# Substitutions in a minibinder for a GPP34 family phosphoprotein

The target is a GPP34 family phosphoprotein from Rhodococcus rhodnii.

Target sequence: MAATPTLAEDLLLLLFDPRSGTIAGEGTLFYTLGGAILAELARSGKVTVEGRRVATADTTPPADPFLAEQWERIGARPRSVQTVIAEVGPRLRAPVLDRLVERGDIRLTAISRG

Starting binder: FNDPAFEKLMKKVQETKDKNGRVSRIDILKSLADFHLMFDKGEFENIKTPKDHLEGLSLVVELIIQN

Structure prediction before any mutation:
Amino acid sequence: MAATPTLAEDLLLLLFDPRSGTIAGEGTLFYTLGGAILAELARSGKVTVEGRRVATADTTPPADPFLAEQWERIGARPRSVQTVIAEVGPRLRAPVLDRLVERGDIRLTAISRG
Amino acid sequence: FNDPAFEKLMKKVQETKDKNGRVSRIDILKSLADFHLMFDKGEFENIKTPKDHLEGLSLVVELIIQN
Repeated sequence: MAATPTLAEDLLLLLFDPRSGTIAGEGTLFYTLGGAILAELARSGKVTVEGRRVATADTTPPADPFLAEQWERIGARPRSVQTVIAEVGPRLRAPVLDRLVERGDIRLTAISRG
Repeated sequence: FNDPAFEKLMKKVQETKDKNGRVSRIDILKSLADFHLMFDKGEFENIKTPKDHLEGLSLVVELIIQN
């Protein structure tokens, strides 16, 4: 319960409607989650920004294994923000939901599959 | 995009930056959620498709992460 939530977890929780069990804007959710990952890595200094491109910094990987996995996928070669979001985002929904369920913020039975 | 609602959102994001050009964690969260929800609710005149969403979101993220 004292674990530091990622931005992606907090964002998905904000978009979750417990009454209907749905996530607002599910059709584009993975882009928004990808943006949250990149913003968190940039804020913590794990990626560098040059113009409209990002690359992993010459730093220690994130301590959170989930963030470390995404950090490695971004890589050290500069890539556009849009490309990174499109590559990282599609794999995020399930693990972010799993983390919210494990935290006790969402019950698995409350999630609507649409 | 030439979209008044999107330009308002981008201006708001810029105004949240501190003296070092950084956006707080809470303001990052709000900015991403605002863009996402505005798209879902059809509030943009010129950001309509999933491709537009990716492009617009990318611009929001670029603004957030630039110093």

Every structure and outcome here is a computational prediction, not a measurement.

## 1. H53W and I65F

Binder H53 hydrogen-bonds to target T28 and T32, while I65 rests against target A39, A42 and V49. How do larger aromatics fare against the incumbent, the best design so far?

Result: Predicted binding is reduced, so the starting design stays. W53 touches target T28 and Y31 without the hydrogen bonds, and F65 trades target V49 for R43. Either ring may fit awkwardly.

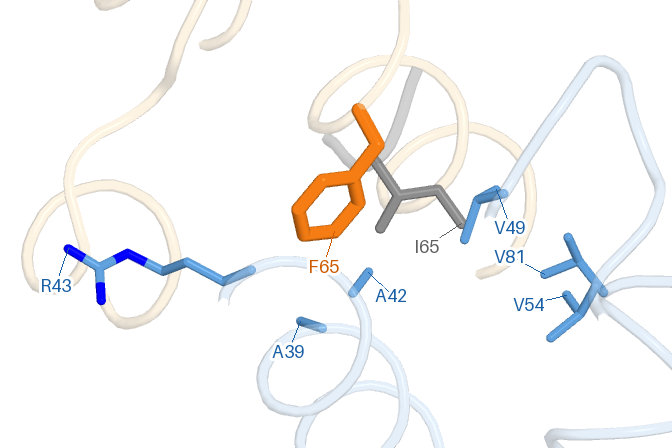
I65F near target A39, A42, R43 and V49, with the old side chain gray, the new one orange and target residues blue. Dashes in these pictures mark polar contacts in a single prediction; only those that persist from model to model count as bonds in the text.

## 2. P50I, L57E and E62D

Binder P50 grazes target T28 and Y31, L57 contacts target Y31, T32 and I85, and E62 forms a salt bridge with target R52. What do these substitutions do together?

Result: The predicted loss is large, and no reliable pose emerges. A charge in the largely nonpolar surroundings of L57 is a plausible cause, though the shorter D62 might also struggle to reach its partner.

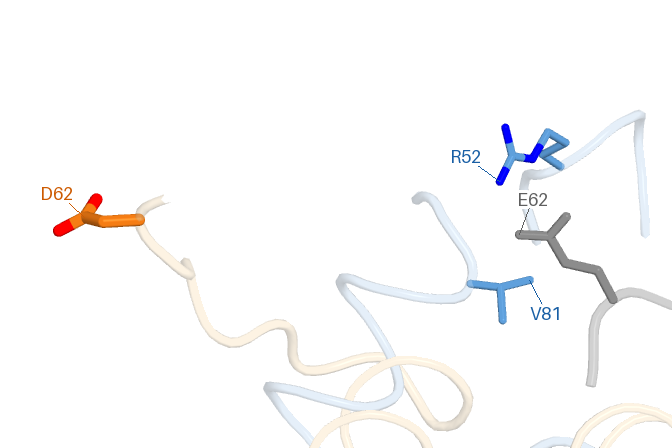
E62D laid onto the earlier design's pose, beside target R52 and V81.

## 3. L54I and I65V

Binder L54 lies against target Y31, Q82 and I85, and I65 against target A39, A42 and V49. What happens with similar aliphatic side chains?

Result: The pair is expected to hurt. Both keep their partners, so their own contacts offer little explanation, although binder L57 loses touch with target T32.

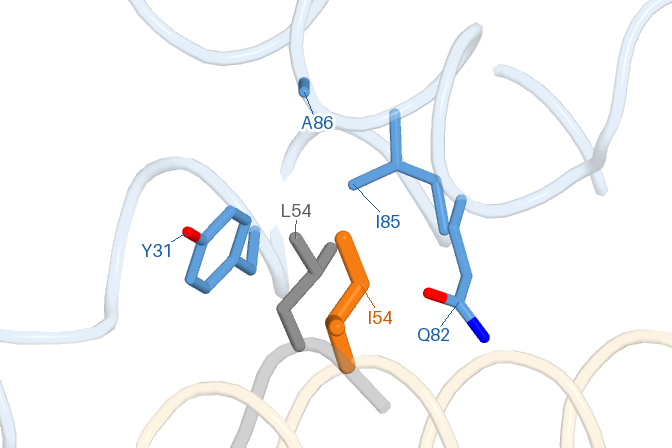
L54I with target Y31, Q82 and I85.

## 4. L29I and L32W

Binder L29 touches target L7, D10 and L11, and L32 sits against target L11 and A36. How does a branched isomer at 29 combine with a bulky ring at 32?

Result: Predicted binding is greatly reduced. W32 adds contact with target T32 and G35, including a backbone hydrogen bond, but I29 loses target L11 and binder L57 loses target T32 and I85. The ring may wedge neighbouring contacts apart.

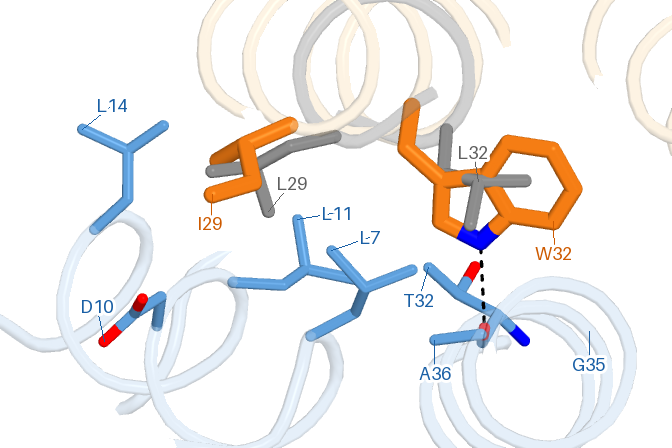
L32W and L29I among target L7, D10, L11, T32, G35 and A36.

## 5. S24E and F39L

Binder S24 only brushes target R43, as F39 does target T28. What comes of changing these marginal contacts?

Result: Predicted binding is essentially unchanged, and neither substitution is kept. E24 forms a salt bridge with target R43 and L39 settles against target T28, while binder H53 loses its hydrogen bond to that threonine. Salt bridges at an interface's edge often add little because water competes for both charges.

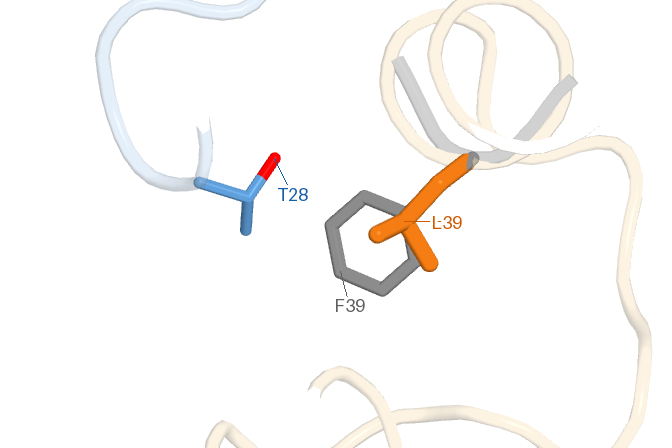
F39L beside target T28.

## 6. L54K and L57R

These binder leucines share target Y31 and I85. What if both become positively charged?

Result: A large loss is predicted, with no dependable pose. Burying charges against this hydrophobic patch probably costs more in lost hydration than it returns.

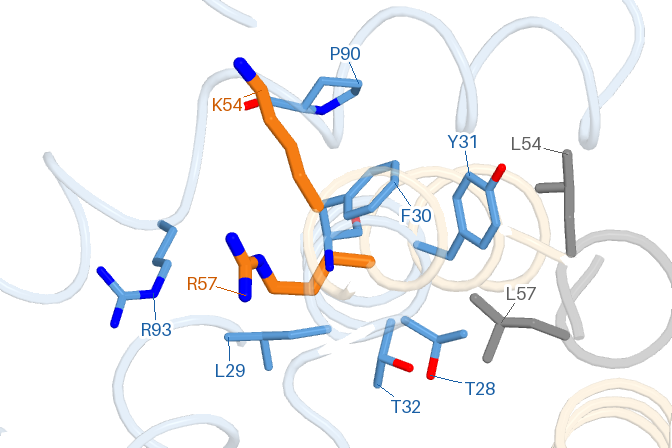
L57R and L54K laid onto the earlier design's pose, near target T28, Y31, T32 and R93.

## 7. H36L, L54I and L57F

Binder H36 nestles among target L15, G25, L29 and T32, hydrogen-bonding to T32 and the backbone of A24 and G25. Binder L54 and L57 flank target Y31. How does an entirely nonpolar trio fare?

Result: This candidate is expected to hurt binding. L36 cannot make the histidine's hydrogen bonds, a likely cost. I54 loses target I85, and F57 reaches target G35 as binder V61 loses it.

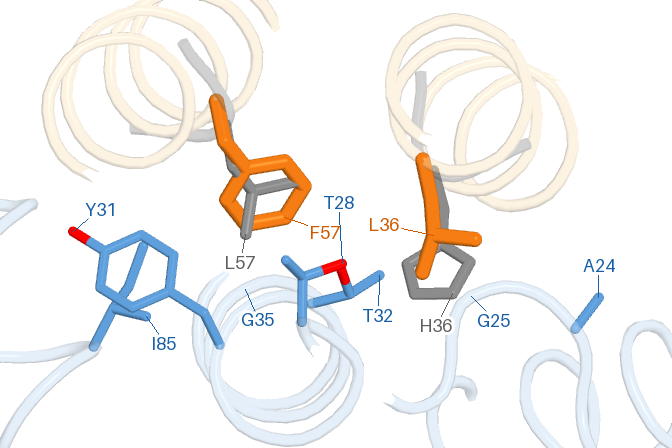
H36L and L57F with target A24, G25, Y31, T32, G35 and I85.

## 8. L29I, L37Q and I64V

Binder L29 meets target L7, D10 and L11, L37 touches target L15, and I64 skims target A39. Does the interface respond to these substitutions?

Result: Predicted binding stays about level, and the incumbent remains. I29 holds target L7 and L11, Q37 still meets target L15, and V64 stays peripheral. That L29I is tolerated here points toward L32W as the trouble in candidate 4.

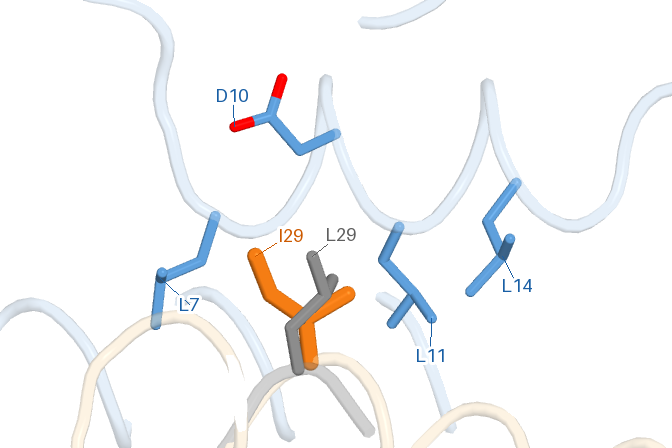
L29I beside target L7, D10, L11 and L14.

## 9. L29M, H36V and H53Q

Binder L29 contacts target L7, D10 and L11, and both histidines hydrogen-bond to target T32 and nearby residues. What follows when all are replaced?

Result: The outcome is a predicted loss. V36 touches only target G25 and T32, Q53 only target T28, and M29 lets go of target L7. The missing hydrogen bonds and thinner packing could both contribute.

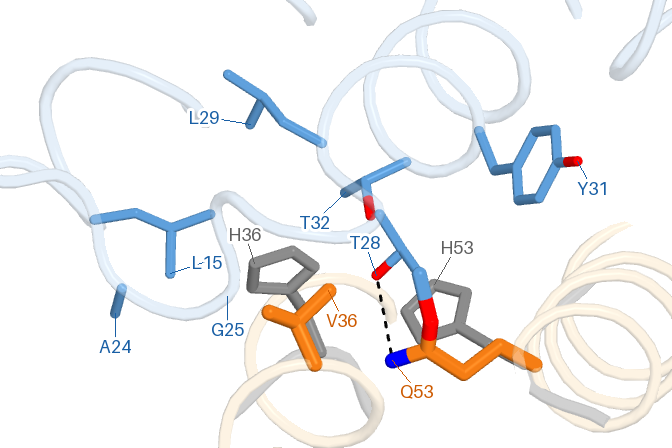
H36V and H53Q around target A24, G25, T28, Y31 and T32.

## 10. H36W, L57R and I65M

Binder H36 bonds to the target's A24–G25 backbone, L57 touches target Y31, T32 and I85, and I65 touches target A39, A42 and V49. What do longer side chains bring?

Result: Predicted binding falls sharply. W36 makes no hydrogen bonds, R57 loses target I85, and M65 exchanges target A39 for V54. Bulk at 36 and charge at 57 are both suspects.

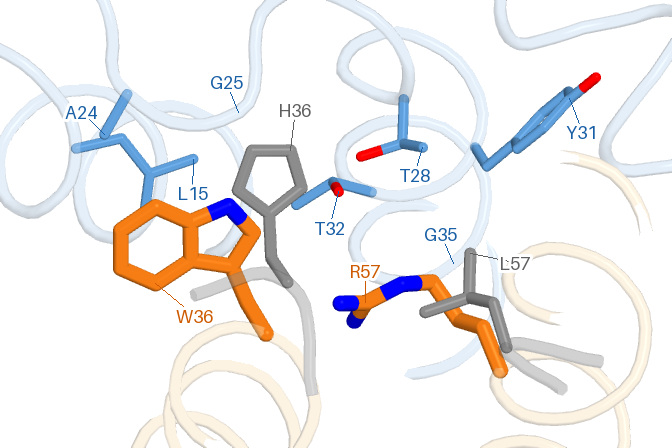
H36W and L57R near target L15, A24, G25, Y31 and T32.

## 11. L32M, V61R and E62G

Binder L32 contacts target L11 and A36, V61 fits among target G35, L38, V81 and I85, and E62 pairs with target R52. How does the candidate compare?

Result: It is expected to hurt considerably. M32 keeps its partners, but R61 touches only target A39 and G62 gives up the salt bridge. Arginine seems too long and polar for the valine's hollow, and glycine may weaken the helix.

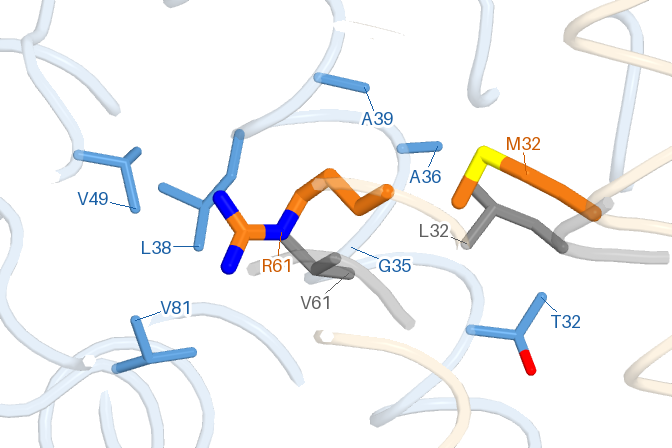
V61R and L32M among target G35, A36, L38, A39 and V81.

## 12. L29T and V61A

Binder L29 lies on target L7, D10 and L11, and V61 on target G35, L38, V81 and I85. What if both shrink?

Result: There is no clear predicted change, and neither is carried forward. T29 trades target L7 for L14, while A61 merely grazes target V81 and I85. Binder I65 now meets target L38, perhaps compensating.

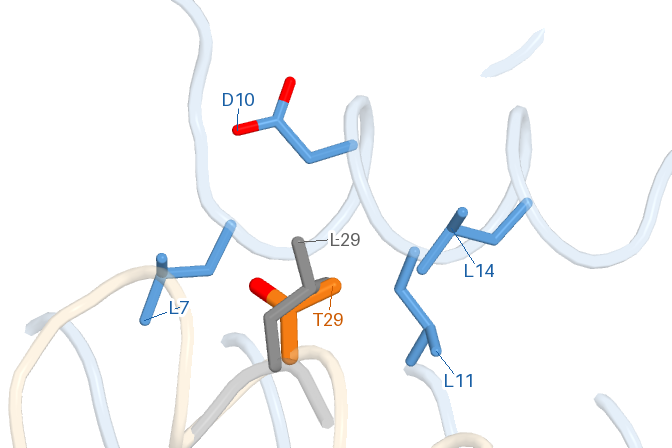
L29T with target L7, D10, L11 and L14.

## 13. H36M, H53S and E62W

Binder H36 and H53 hydrogen-bond around target T32, and E62 bridges to target R52. What is the effect of exchanging these polar anchors?

Result: Predicted binding is reduced. M36 packs broadly without hydrogen bonds, and S53 hardly reaches the target. W62 lies against target R52 and bonds to the backbone of target G51, apparently too little to offset the lost interactions.

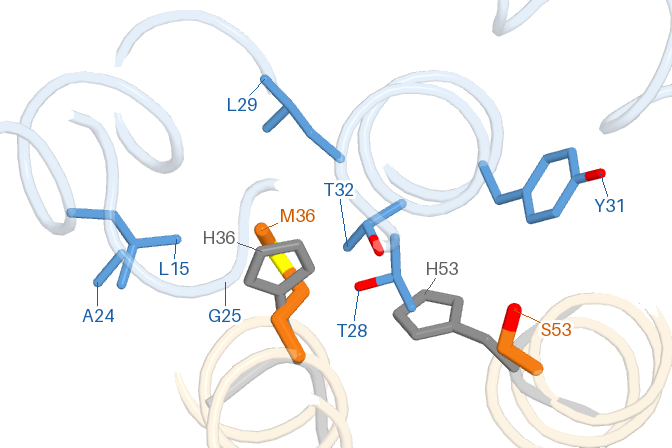
H36M and H53S near target G25, T28, L29, Y31 and T32.

## 14. L37P and L59A

Binder L37 touches target L15, and L59 makes only glancing contact with target R52. How do proline and alanine fare here?

Result: The predicted loss is severe, and the binder cannot be placed with confidence. Since glutamine is tolerated at 37, proline probably disrupts the helix next to binder H36, though L59A is not tested alone.

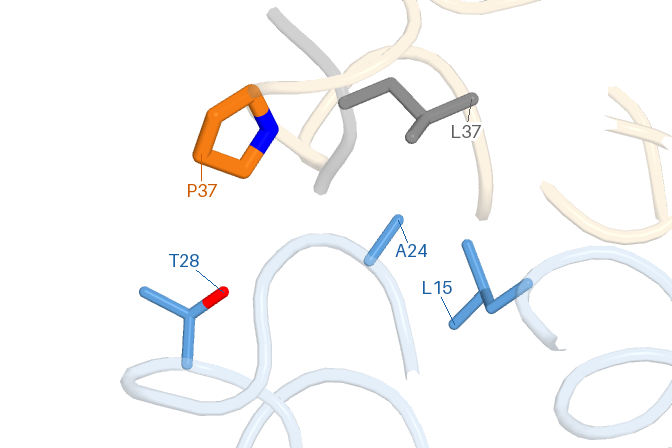
L37P near target L15, A24 and T28.

## 15. L32G, H36S and F39Y

Along one binder helix, L32 contacts target L11 and A36, H36 bonds to target A24, G25 and T32, and F39 brushes target T28. What results from changing these successive turns?

Result: Predicted binding is much reduced, with no trustworthy pose. Glycine and serine likely leave too little side chain to grip the target.

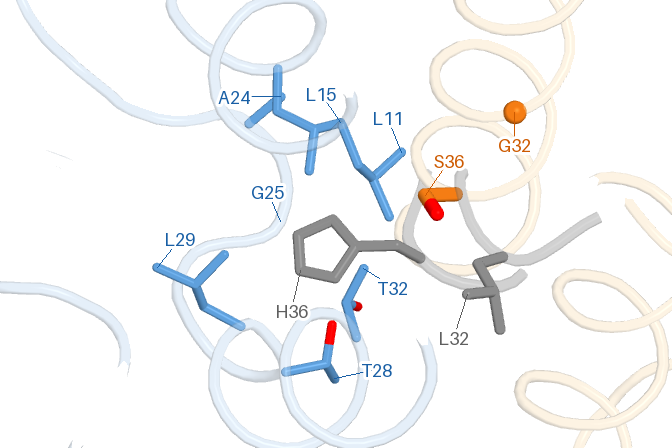
H36S and L32G with target L11, L15, A24, G25 and T32.

## 16. H53F and L54N

Binder H53 hydrogen-bonds to target T28 and T32 and touches Y31, while L54 meets target Y31, Q82 and I85. What if the polar and nonpolar characters swap places?

Result: Predicted binding is improved, and this candidate becomes the incumbent. F53 rests on target T28 and Y31, and N54 keeps only target Y31. Binder S58 gains a hydrogen bond to target Y31, and binder H36 and F39 close onto target T28.

Phenylalanine may suit this surface better than the larger tryptophan or the polar glutamine and serine, but neither substitution can be credited alone.

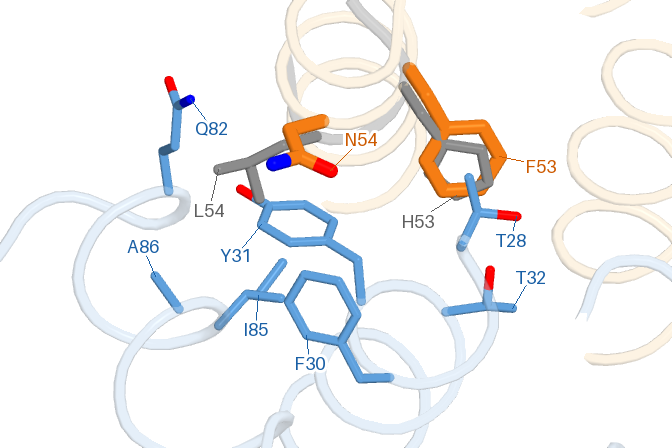
H53F and L54N beside target T28, Y31, T32, Q82 and I85.

## 17. F39Y, L57F and V61P

In the new incumbent, F39 touches target T28, L57 touches target Y31 and T32, and V61 sits among target G35, L38, V81 and I85. How does this combination fare?

Result: The pose shifts, with a large predicted loss, and the incumbent stays. Y39 keeps its contact and F57 adds target G35, but P61 has no lasting contact. Alanine is tolerated at 61, so helix distortion by proline or crowding by F57 seems likelier than lost packing alone.

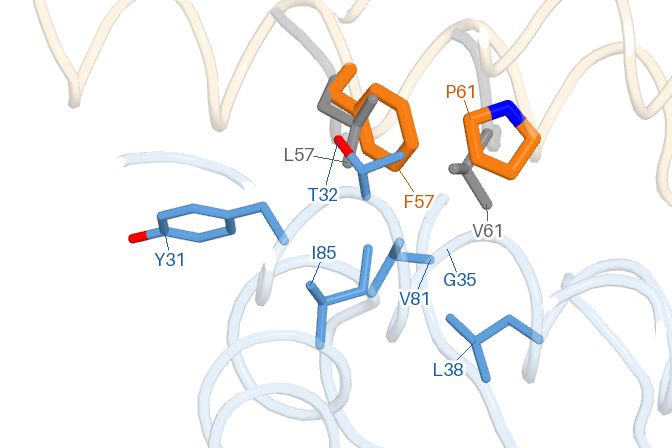
L57F and V61P near target Y31, T32, G35, L38, V81 and I85.

## 18. F1M, N2K and E55Y

Binder F1 and N2 have no persistent target contact, and E55 just grazes target Q82. What do substitutions at these outlying positions do?

Result: There is a predicted gain, and all are kept. The contacts do not readily explain it: M1 and K2 stay clear, and Y55 only skims target R52 and Q82. Binder R22 no longer sits close to the like-charged target R43, which may help, but its backbone hydrogen bond there disappears, as does binder S58's bond to target Y31.

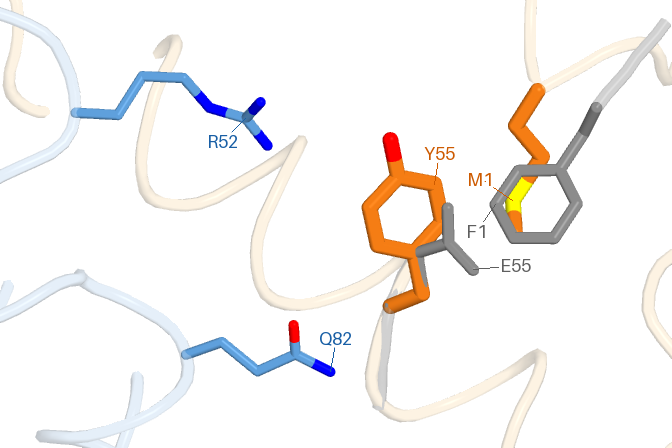
E55Y and F1M, with target R52 and Q82 shown.

## What this target wants from a binder

Candidate 18 is the best overall. It carries F1M, N2K, H53F, L54N and E55Y, and has a confidently modelled interface with predicted binding far above the start.

Final binder: MKDPAFEKLMKKVQETKDKNGRVSRIDILKSLADFHLMFDKGEFENIKTPKDFNYGLSLVVELIIQN

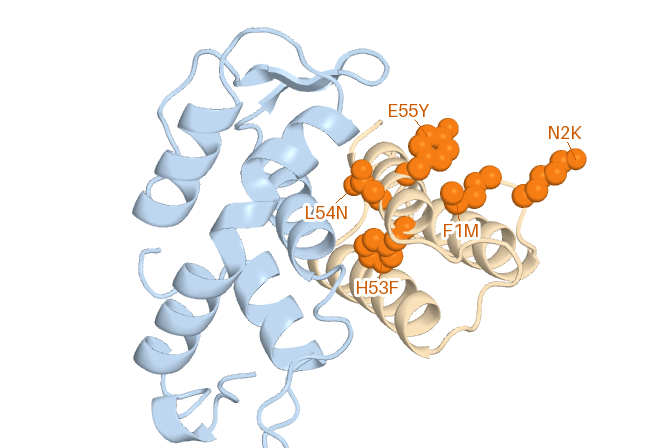
The final complex, with the target pale blue, the binder pale orange and side chains that differ from the start as orange spheres.

The predictions favor two binder helices carrying moderately sized side chains. On one, they favor leucine at 32 against target L11 and A36, and histidine at 36, bonded to target T32 and the A24–G25 backbone. On the other, they favor leucine at 57 against target Y31 and T32, a small nonpolar residue at 61, glutamate at 62 facing target R52, and isoleucine at 65 against target A39, A42 and V49. F53 with N54 is the preferred pairing beside target Y31.

Binder positions 24, 29, 39 and 64 appear more forgiving. The predictions disfavor charge at 57 or 61, proline at 37 or 61, and much larger or smaller residues at 32 or 36. Because substitutions always come in groups, each single-position preference remains an inference.